A phenylalanine on a loop of dCMP deaminase marks the site where this 84-residue minibinder sits. Beside it lie a small hydrophobic patch and a cluster of arginines.

Target: MSSEATSALTAARLTIPEYAMALAHVASLRSEDPFRKVGAVAIDFDNRVIGTAYNGLAPGYNATPDFWADRDARRKYMLHAEVNLCSLFTRGNVKLVACTTKPCTSCMQMLCAYGVKEVYFRDDYPESEADAIAARYGIPLMQLAGYPQVIPAVQSAAAS

Starting binder: QSEIERKVESIIAEIQRAVERLEANPNATPEDRELAAMGKIYIQEGRDQLEEAEQGKPSAEVDLKQDYKASQEMLAKLQAANAQ

That phenylalanine, target Phe35, meets Ile41, Tyr42 and Glu45 on the binder's second helix, while acidic binder residues pair with target Arg36, Arg71 and Arg74. All structures and effects here are computed, and none has been confirmed by experiment. Each mutant is an edited copy of the incumbent, the best binder so far, and is compared with it.

## Gln49→Thr + Asp63→Phe

With Gln49→Thr + Asp63→Phe, predicted binding improves greatly. On helix 2, Gln49 has no steady partner, whereas Thr49 hydrogen-bonds to target Arg71. On helix 3, Phe63 trades a salt bridge to target Arg36 for packing against it, and binder Glu45 and Asp67 take over the charge pairing. Binder Ala70 also reaches target Phe35. Neither edit can be credited alone, and both carry forward.

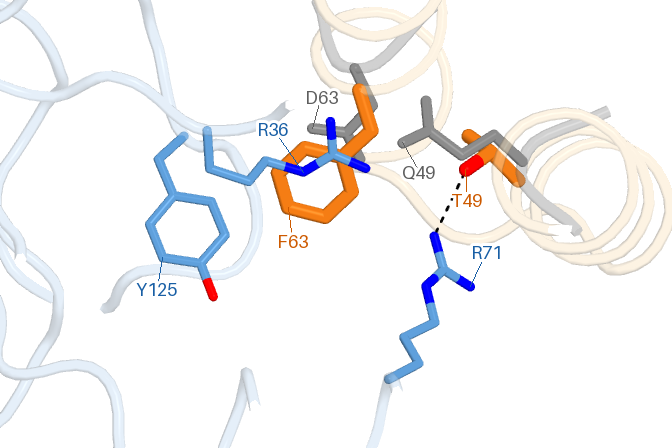
Asp63→Phe + Gln49→Thr, with old side chains in gray, new ones in orange, and target Arg36, Arg71 and Tyr125 in blue. These views use one predicted model apiece and draw its polar contacts as dashes; the description keeps to bonds found in a majority of the models.

## Tyr42→Leu + Phe63→Glu

When introduced into this binder, Tyr42→Leu + Phe63→Glu is predicted to impair binding severely. Tyr42 covers target Pro34 and Phe35, but leucine reaches only Phe35. Glu63 gains a salt bridge to target Arg71 and gives up the packing against Arg36. Losing either ring could be responsible, and the incumbent stays.

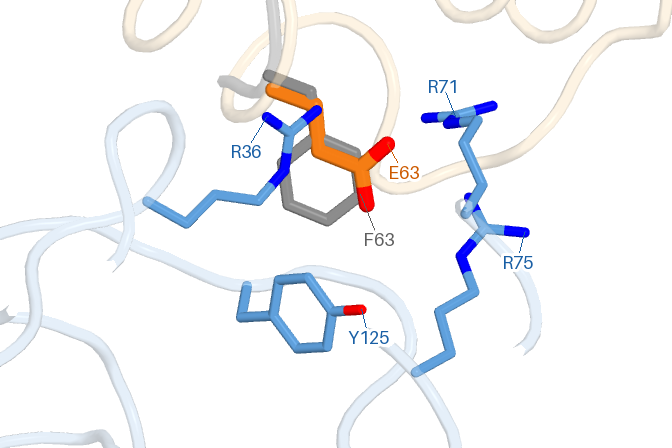
Phe63→Glu beside target Arg36, Arg71, Arg75 and Tyr125.

## Ala70→Gly

What Ala70→Gly does to modelled binding is weaken it sharply. Alanine's methyl group rests against target Phe35, and glycine makes no lasting contact. Glycine also tends to destabilize helices, so the cost may combine lost packing with a looser helix 3. Ala70 is kept.

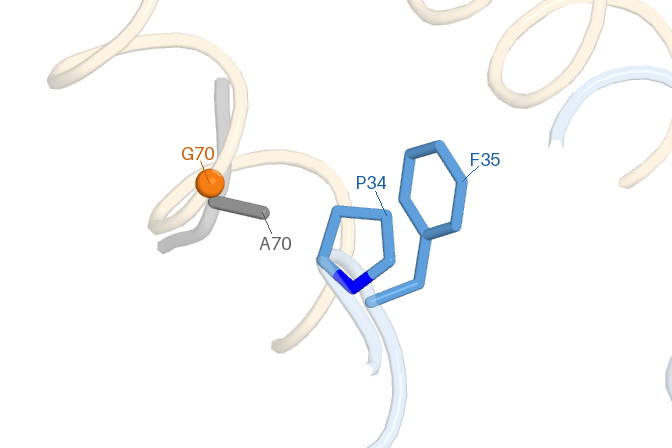
Ala70→Gly near target Pro34 and Phe35.

## Ile41→Val

In this model, Ile41→Val appears to leave the binder better at binding the target. In the incumbent, isoleucine touches target Trp68 and Ala69; valine keeps both and adds Phe35 and Pro65. Binder Met38 also settles against target Pro65 and Trp68. Removing one carbon may let helix 2 sit more snugly on the patch. This mutant becomes the incumbent.

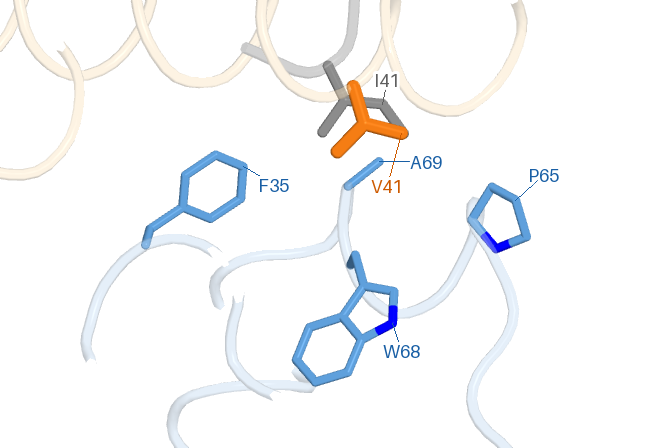
Ile41→Val among target Phe35, Pro65, Trp68 and Ala69.

## Tyr42→Asp + Ala70→Ile

With Tyr42→Asp + Ala70→Ile, computed binding weakens greatly. Asp42 loses target Pro34 and only grazes Phe35, plausibly because a short, charged side chain suits these nonpolar rings poorly. Ile70 still contacts target Phe35, but its bulk might displace helix 3, where Ser59 loses its hydrogen bonds to target Glu127. Neither edit is kept.

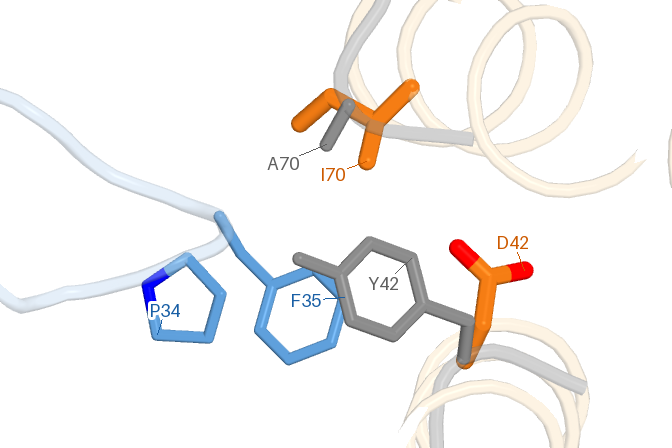
Ala70→Ile + Tyr42→Asp with target Pro34 and Phe35.

## Gln66→Trp

Placed in this binder, Gln66→Trp impairs predicted binding. From helix 3, glutamine hydrogen-bonds to target Arg36, whereas tryptophan lies against target Arg36 and Thr101. The added surface apparently does not repay the lost polar contact, so Gln66 stays.

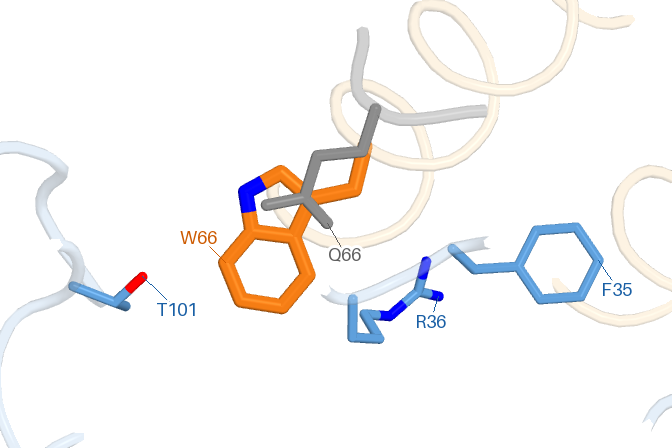
Gln66→Trp beside target Phe35, Arg36 and Thr101.

## Val41→Lys

The expected effect of Val41→Lys is to weaken binding. Lysine forms a salt bridge with target Asp66, but of valine's four partners on the target it retains only Ala69. An exposed ion pair competes with water and is probably a poor exchange for hydrophobic packing. Val41 remains.

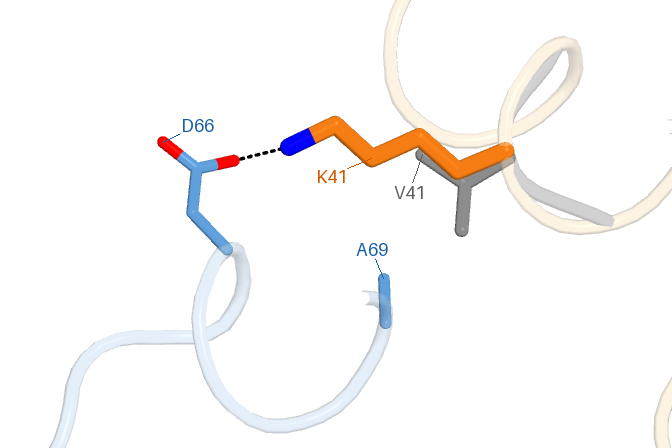
Val41→Lys near target Asp66 and Ala69, with the old binder laid onto the new pose.

## Met38→Leu + Phe63→Glu

In this model, Met38→Leu + Phe63→Glu appears to leave the binder worse at binding. Met38 reaches from helix 2 to target Pro65 and Trp68, while the shorter, branched leucine holds neither. Glu63 forms salt bridges with target Arg36, Arg71 and Arg75, a reminder that attractive charge pairs do not guarantee a better design. The two effects cannot be separated, and the incumbent stands.

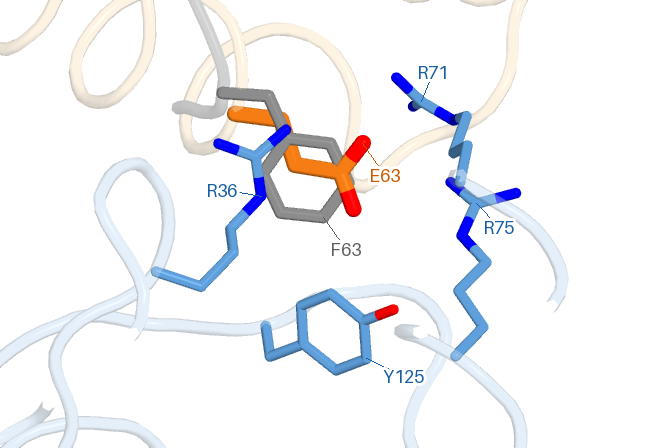
Phe63→Glu among target Arg36, Arg71, Arg75 and Tyr125.

## Glu45→Arg

With Glu45→Arg, predicted binding falls steeply. Glu45 pairs with target Arg36, Arg71 and Arg74 at once. Arginine still leans on target Phe35 but brings positive charge close to Arg36 and Arg74, likely turning attraction into repulsion. Binder Asp48 and Thr49 also lose hold of target Arg71. The edit is dropped.

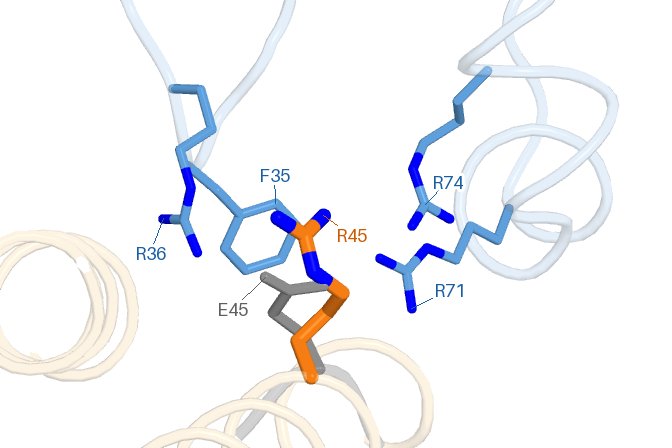
Glu45→Arg with target Phe35, Arg36, Arg71 and Arg74.

## Glu45→Lys + Ser59→Lys

Introduced together, Glu45→Lys + Ser59→Lys severely impair modelled binding. Lys45 again sets a positive charge beside target Arg36 and Arg74. Lys59 replaces serine's hydrogen bonds to target Glu127 with a salt bridge, but also approaches the like-charged target Arg75. The previous mutant suggests that charge reversal at 45 could suffice, leaving the share of Lys59 unknown. Both are discarded.

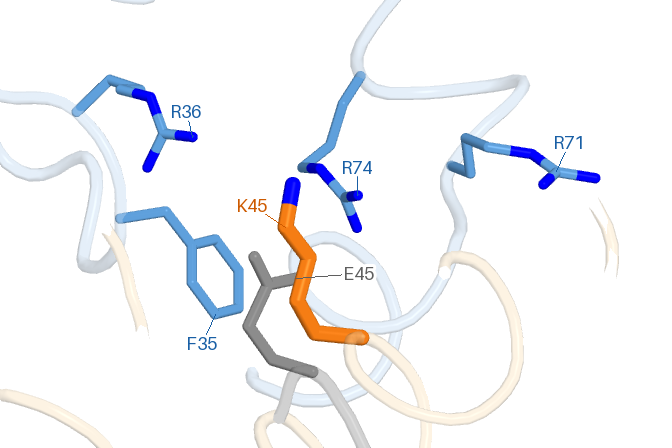
Glu45→Lys with target Phe35, Arg36, Arg71 and Arg74.

## Phe63→His

What Phe63→His does to predicted binding is leave it about as it is. Histidine lies against target Arg36 as phenylalanine does. Flat rings commonly stack with arginine's planar guanidinium group, so shape may matter more here than hydrophobicity. The incumbent keeps Phe63.

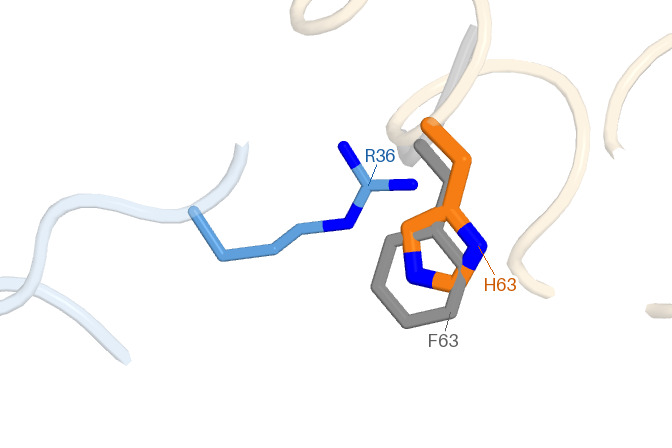
Phe63→His beside target Arg36.

## Glu45→Asp + Glu52→Gln

In this model, Glu45→Asp + Glu52→Gln appears to leave the binder far worse at binding. The shorter Asp45 retains target Phe35, Arg36 and Arg71 but misses Arg74. Farther along helix 2, neutral Gln52 loses the salt bridge to target Arg71. Both edits thin the pairing with the arginine cluster, which may explain the drop, and neither carries forward.

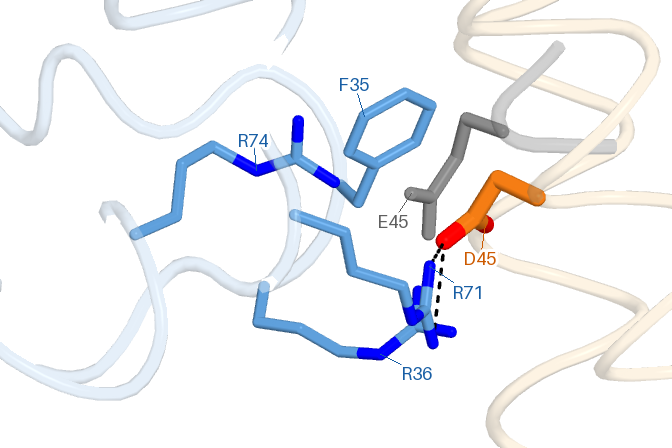
Glu45→Asp among target Phe35, Arg36, Arg71 and Arg74.

## Asp48→Asn + Gln66→Leu

With Asp48→Asn + Gln66→Leu, computed binding weakens. On helix 2, Asn48 rests against target Arg71 just as aspartate does. Leu66 cannot make glutamine's hydrogen bond to target Arg36 and merely brushes that residue and Phe35. This echoes the tryptophan mutant, though the lost charge at 48 could contribute. The incumbent is unchanged.

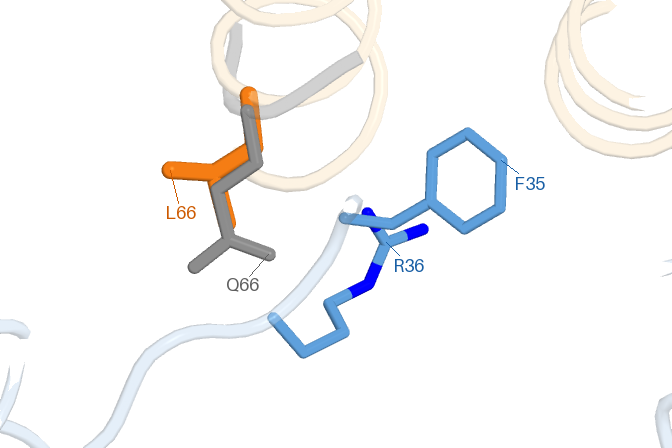
Gln66→Leu near target Phe35 and Arg36.

## Tyr42→His + Glu52→Asn

When introduced into this binder, Tyr42→His + Glu52→Asn is expected to impair binding. Histidine's smaller ring keeps target Phe35 but loses Pro34, and Asn52 has only a glancing contact with target Arg71 in place of a salt bridge. Either loss could matter, and both edits are set aside.

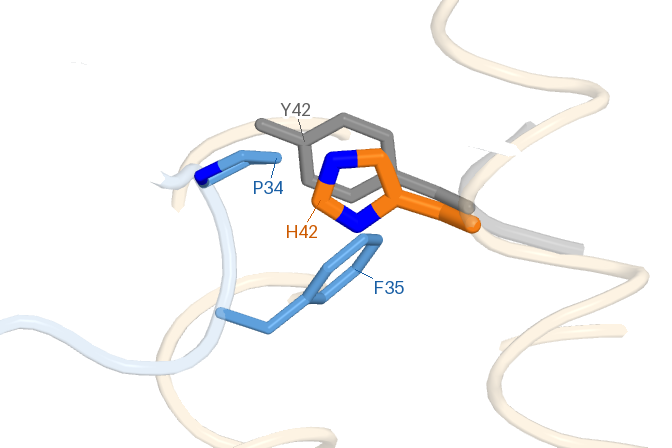
Tyr42→His beside target Pro34 and Phe35.

## Lys7→Gln + Asp48→Leu

What Lys7→Gln + Asp48→Leu does to predicted binding is strengthen it. Position 7, on helix 1, has no steady target contact before or after. In the incumbent, Asp48 touches target Arg71 without a salt bridge, and leucine may be a better partner for that arginine's hydrocarbon stem. Binder Gln44 also gains a hydrogen bond to the backbone of target Ala69. The edits are not tested apart, and both enter the incumbent.

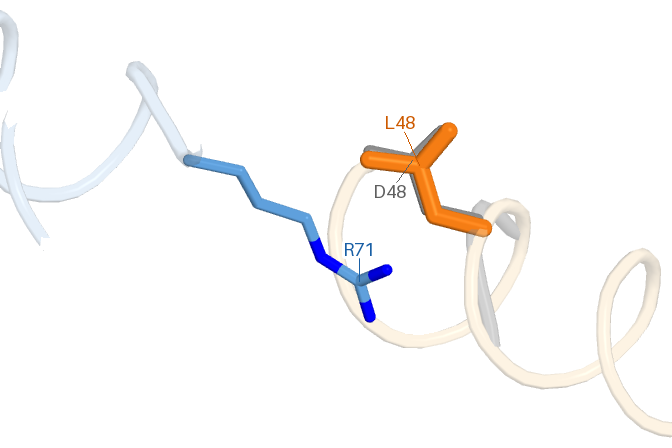
Asp48→Leu beside target Arg71.

## Ile12→Gly

In this model, Ile12→Gly appears to leave the binder no better or worse at binding. Neither residue engages the target from helix 1. Glycine could still cost folding stability, which this outcome does not address. Ile12 stays.

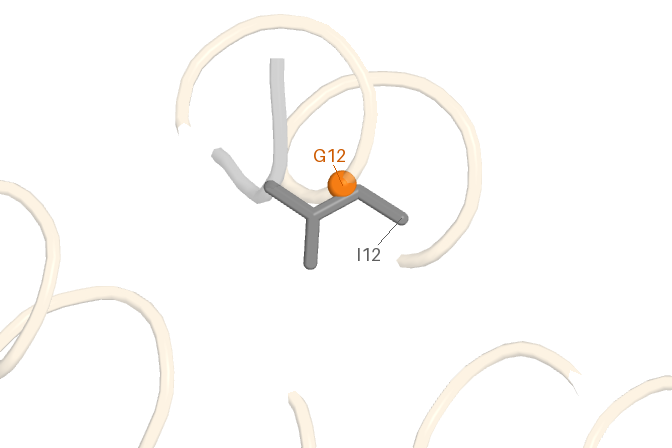
Ile12→Gly, with no target residue close enough to be drawn.

## Glu45→Asp

With Glu45→Asp alone, predicted binding weakens. This time aspartate keeps target Phe35 and the salt bridges to Arg36, Arg71 and Arg74, and even adds a backbone hydrogen bond with Arg71. The contacts therefore do not explain the decline. Glu45 is retained.

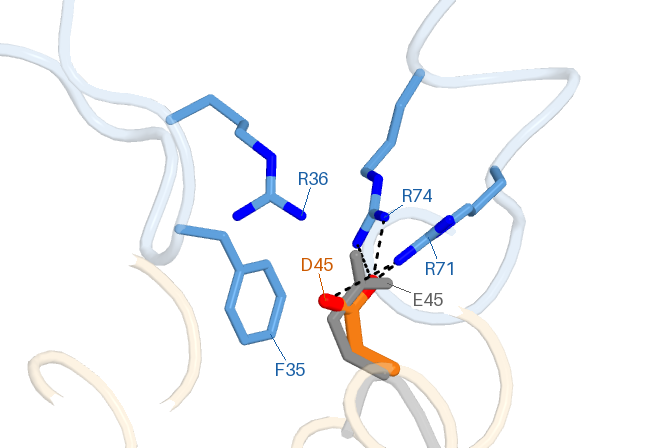
Glu45→Asp with target Phe35, Arg36, Arg71 and Arg74.

## Tyr42→Lys + Glu52→Ile

Introduced together, Tyr42→Lys + Glu52→Ile greatly impair predicted binding. They remove the ring covering target Pro34 and Phe35 and an acid paired with target Arg71, and make the binder more positive near the arginines. The mutant cannot be placed reliably on the target, so its new contacts are unknown. The incumbent stays.

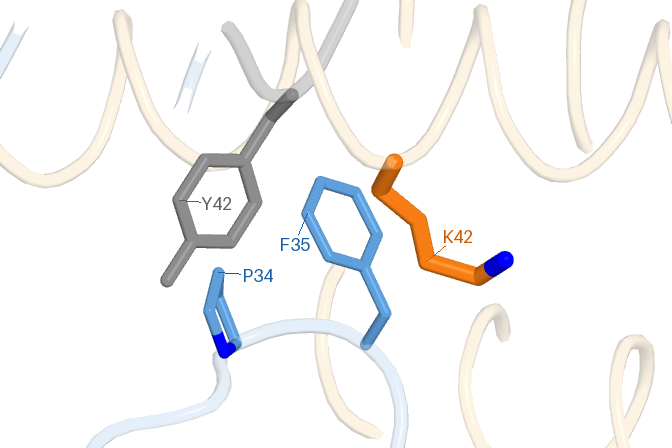
Tyr42→Lys with target Pro34 and Phe35.

## The best design

The overall best is the incumbent that emerges from Lys7→Gln + Asp48→Leu, and it also carries Ile41→Val, Gln49→Thr and Asp63→Phe. It is predicted to bind far better than the starting binder, with a confidently modelled interface.

Final binder: QSEIERQVESIIAEIQRAVERLEANPNATPEDRELAAMGKVYIQEGRLTLEEAEQGKPSAEVFLKQDYKASQEMLAKLQAANAQ

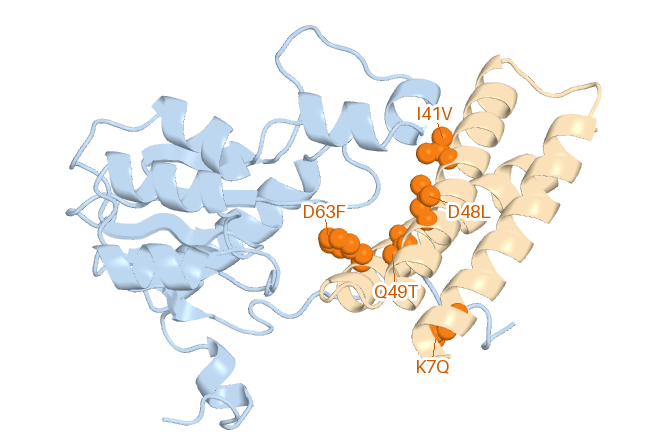
The final complex, with the target in pale blue, the binder in pale orange, and side chains that differ from the start as orange spheres.

## What this target wants

The predictions favor close nonpolar packing around target Phe35: a compact valine at binder position 41, a tyrosine at 42 that also spans target Pro34, and an alanine at 70. Binder Met38 and Val41 extend this surface over target Pro65 and Trp68.

At the target's arginines, they favor a mix of charge, hydrogen bonds and packing, centered on a glutamate at binder position 45. Target Arg71 is further served by binder Leu48, Thr49 and Glu52, and target Arg36 by a ring at binder position 63 (phenylalanine or histidine), Gln66 and Asp67. At the edge, binder Ser59 hydrogen-bonds to target Glu127.

The predictions argue most strongly against a positive charge at binder position 45 and glycine at 70, and also against aspartate at 45, lysine at 41 and tryptophan at 66. Replacing binder Met38, Tyr42 or Glu52 looks unfavorable too, although that evidence comes only from paired edits.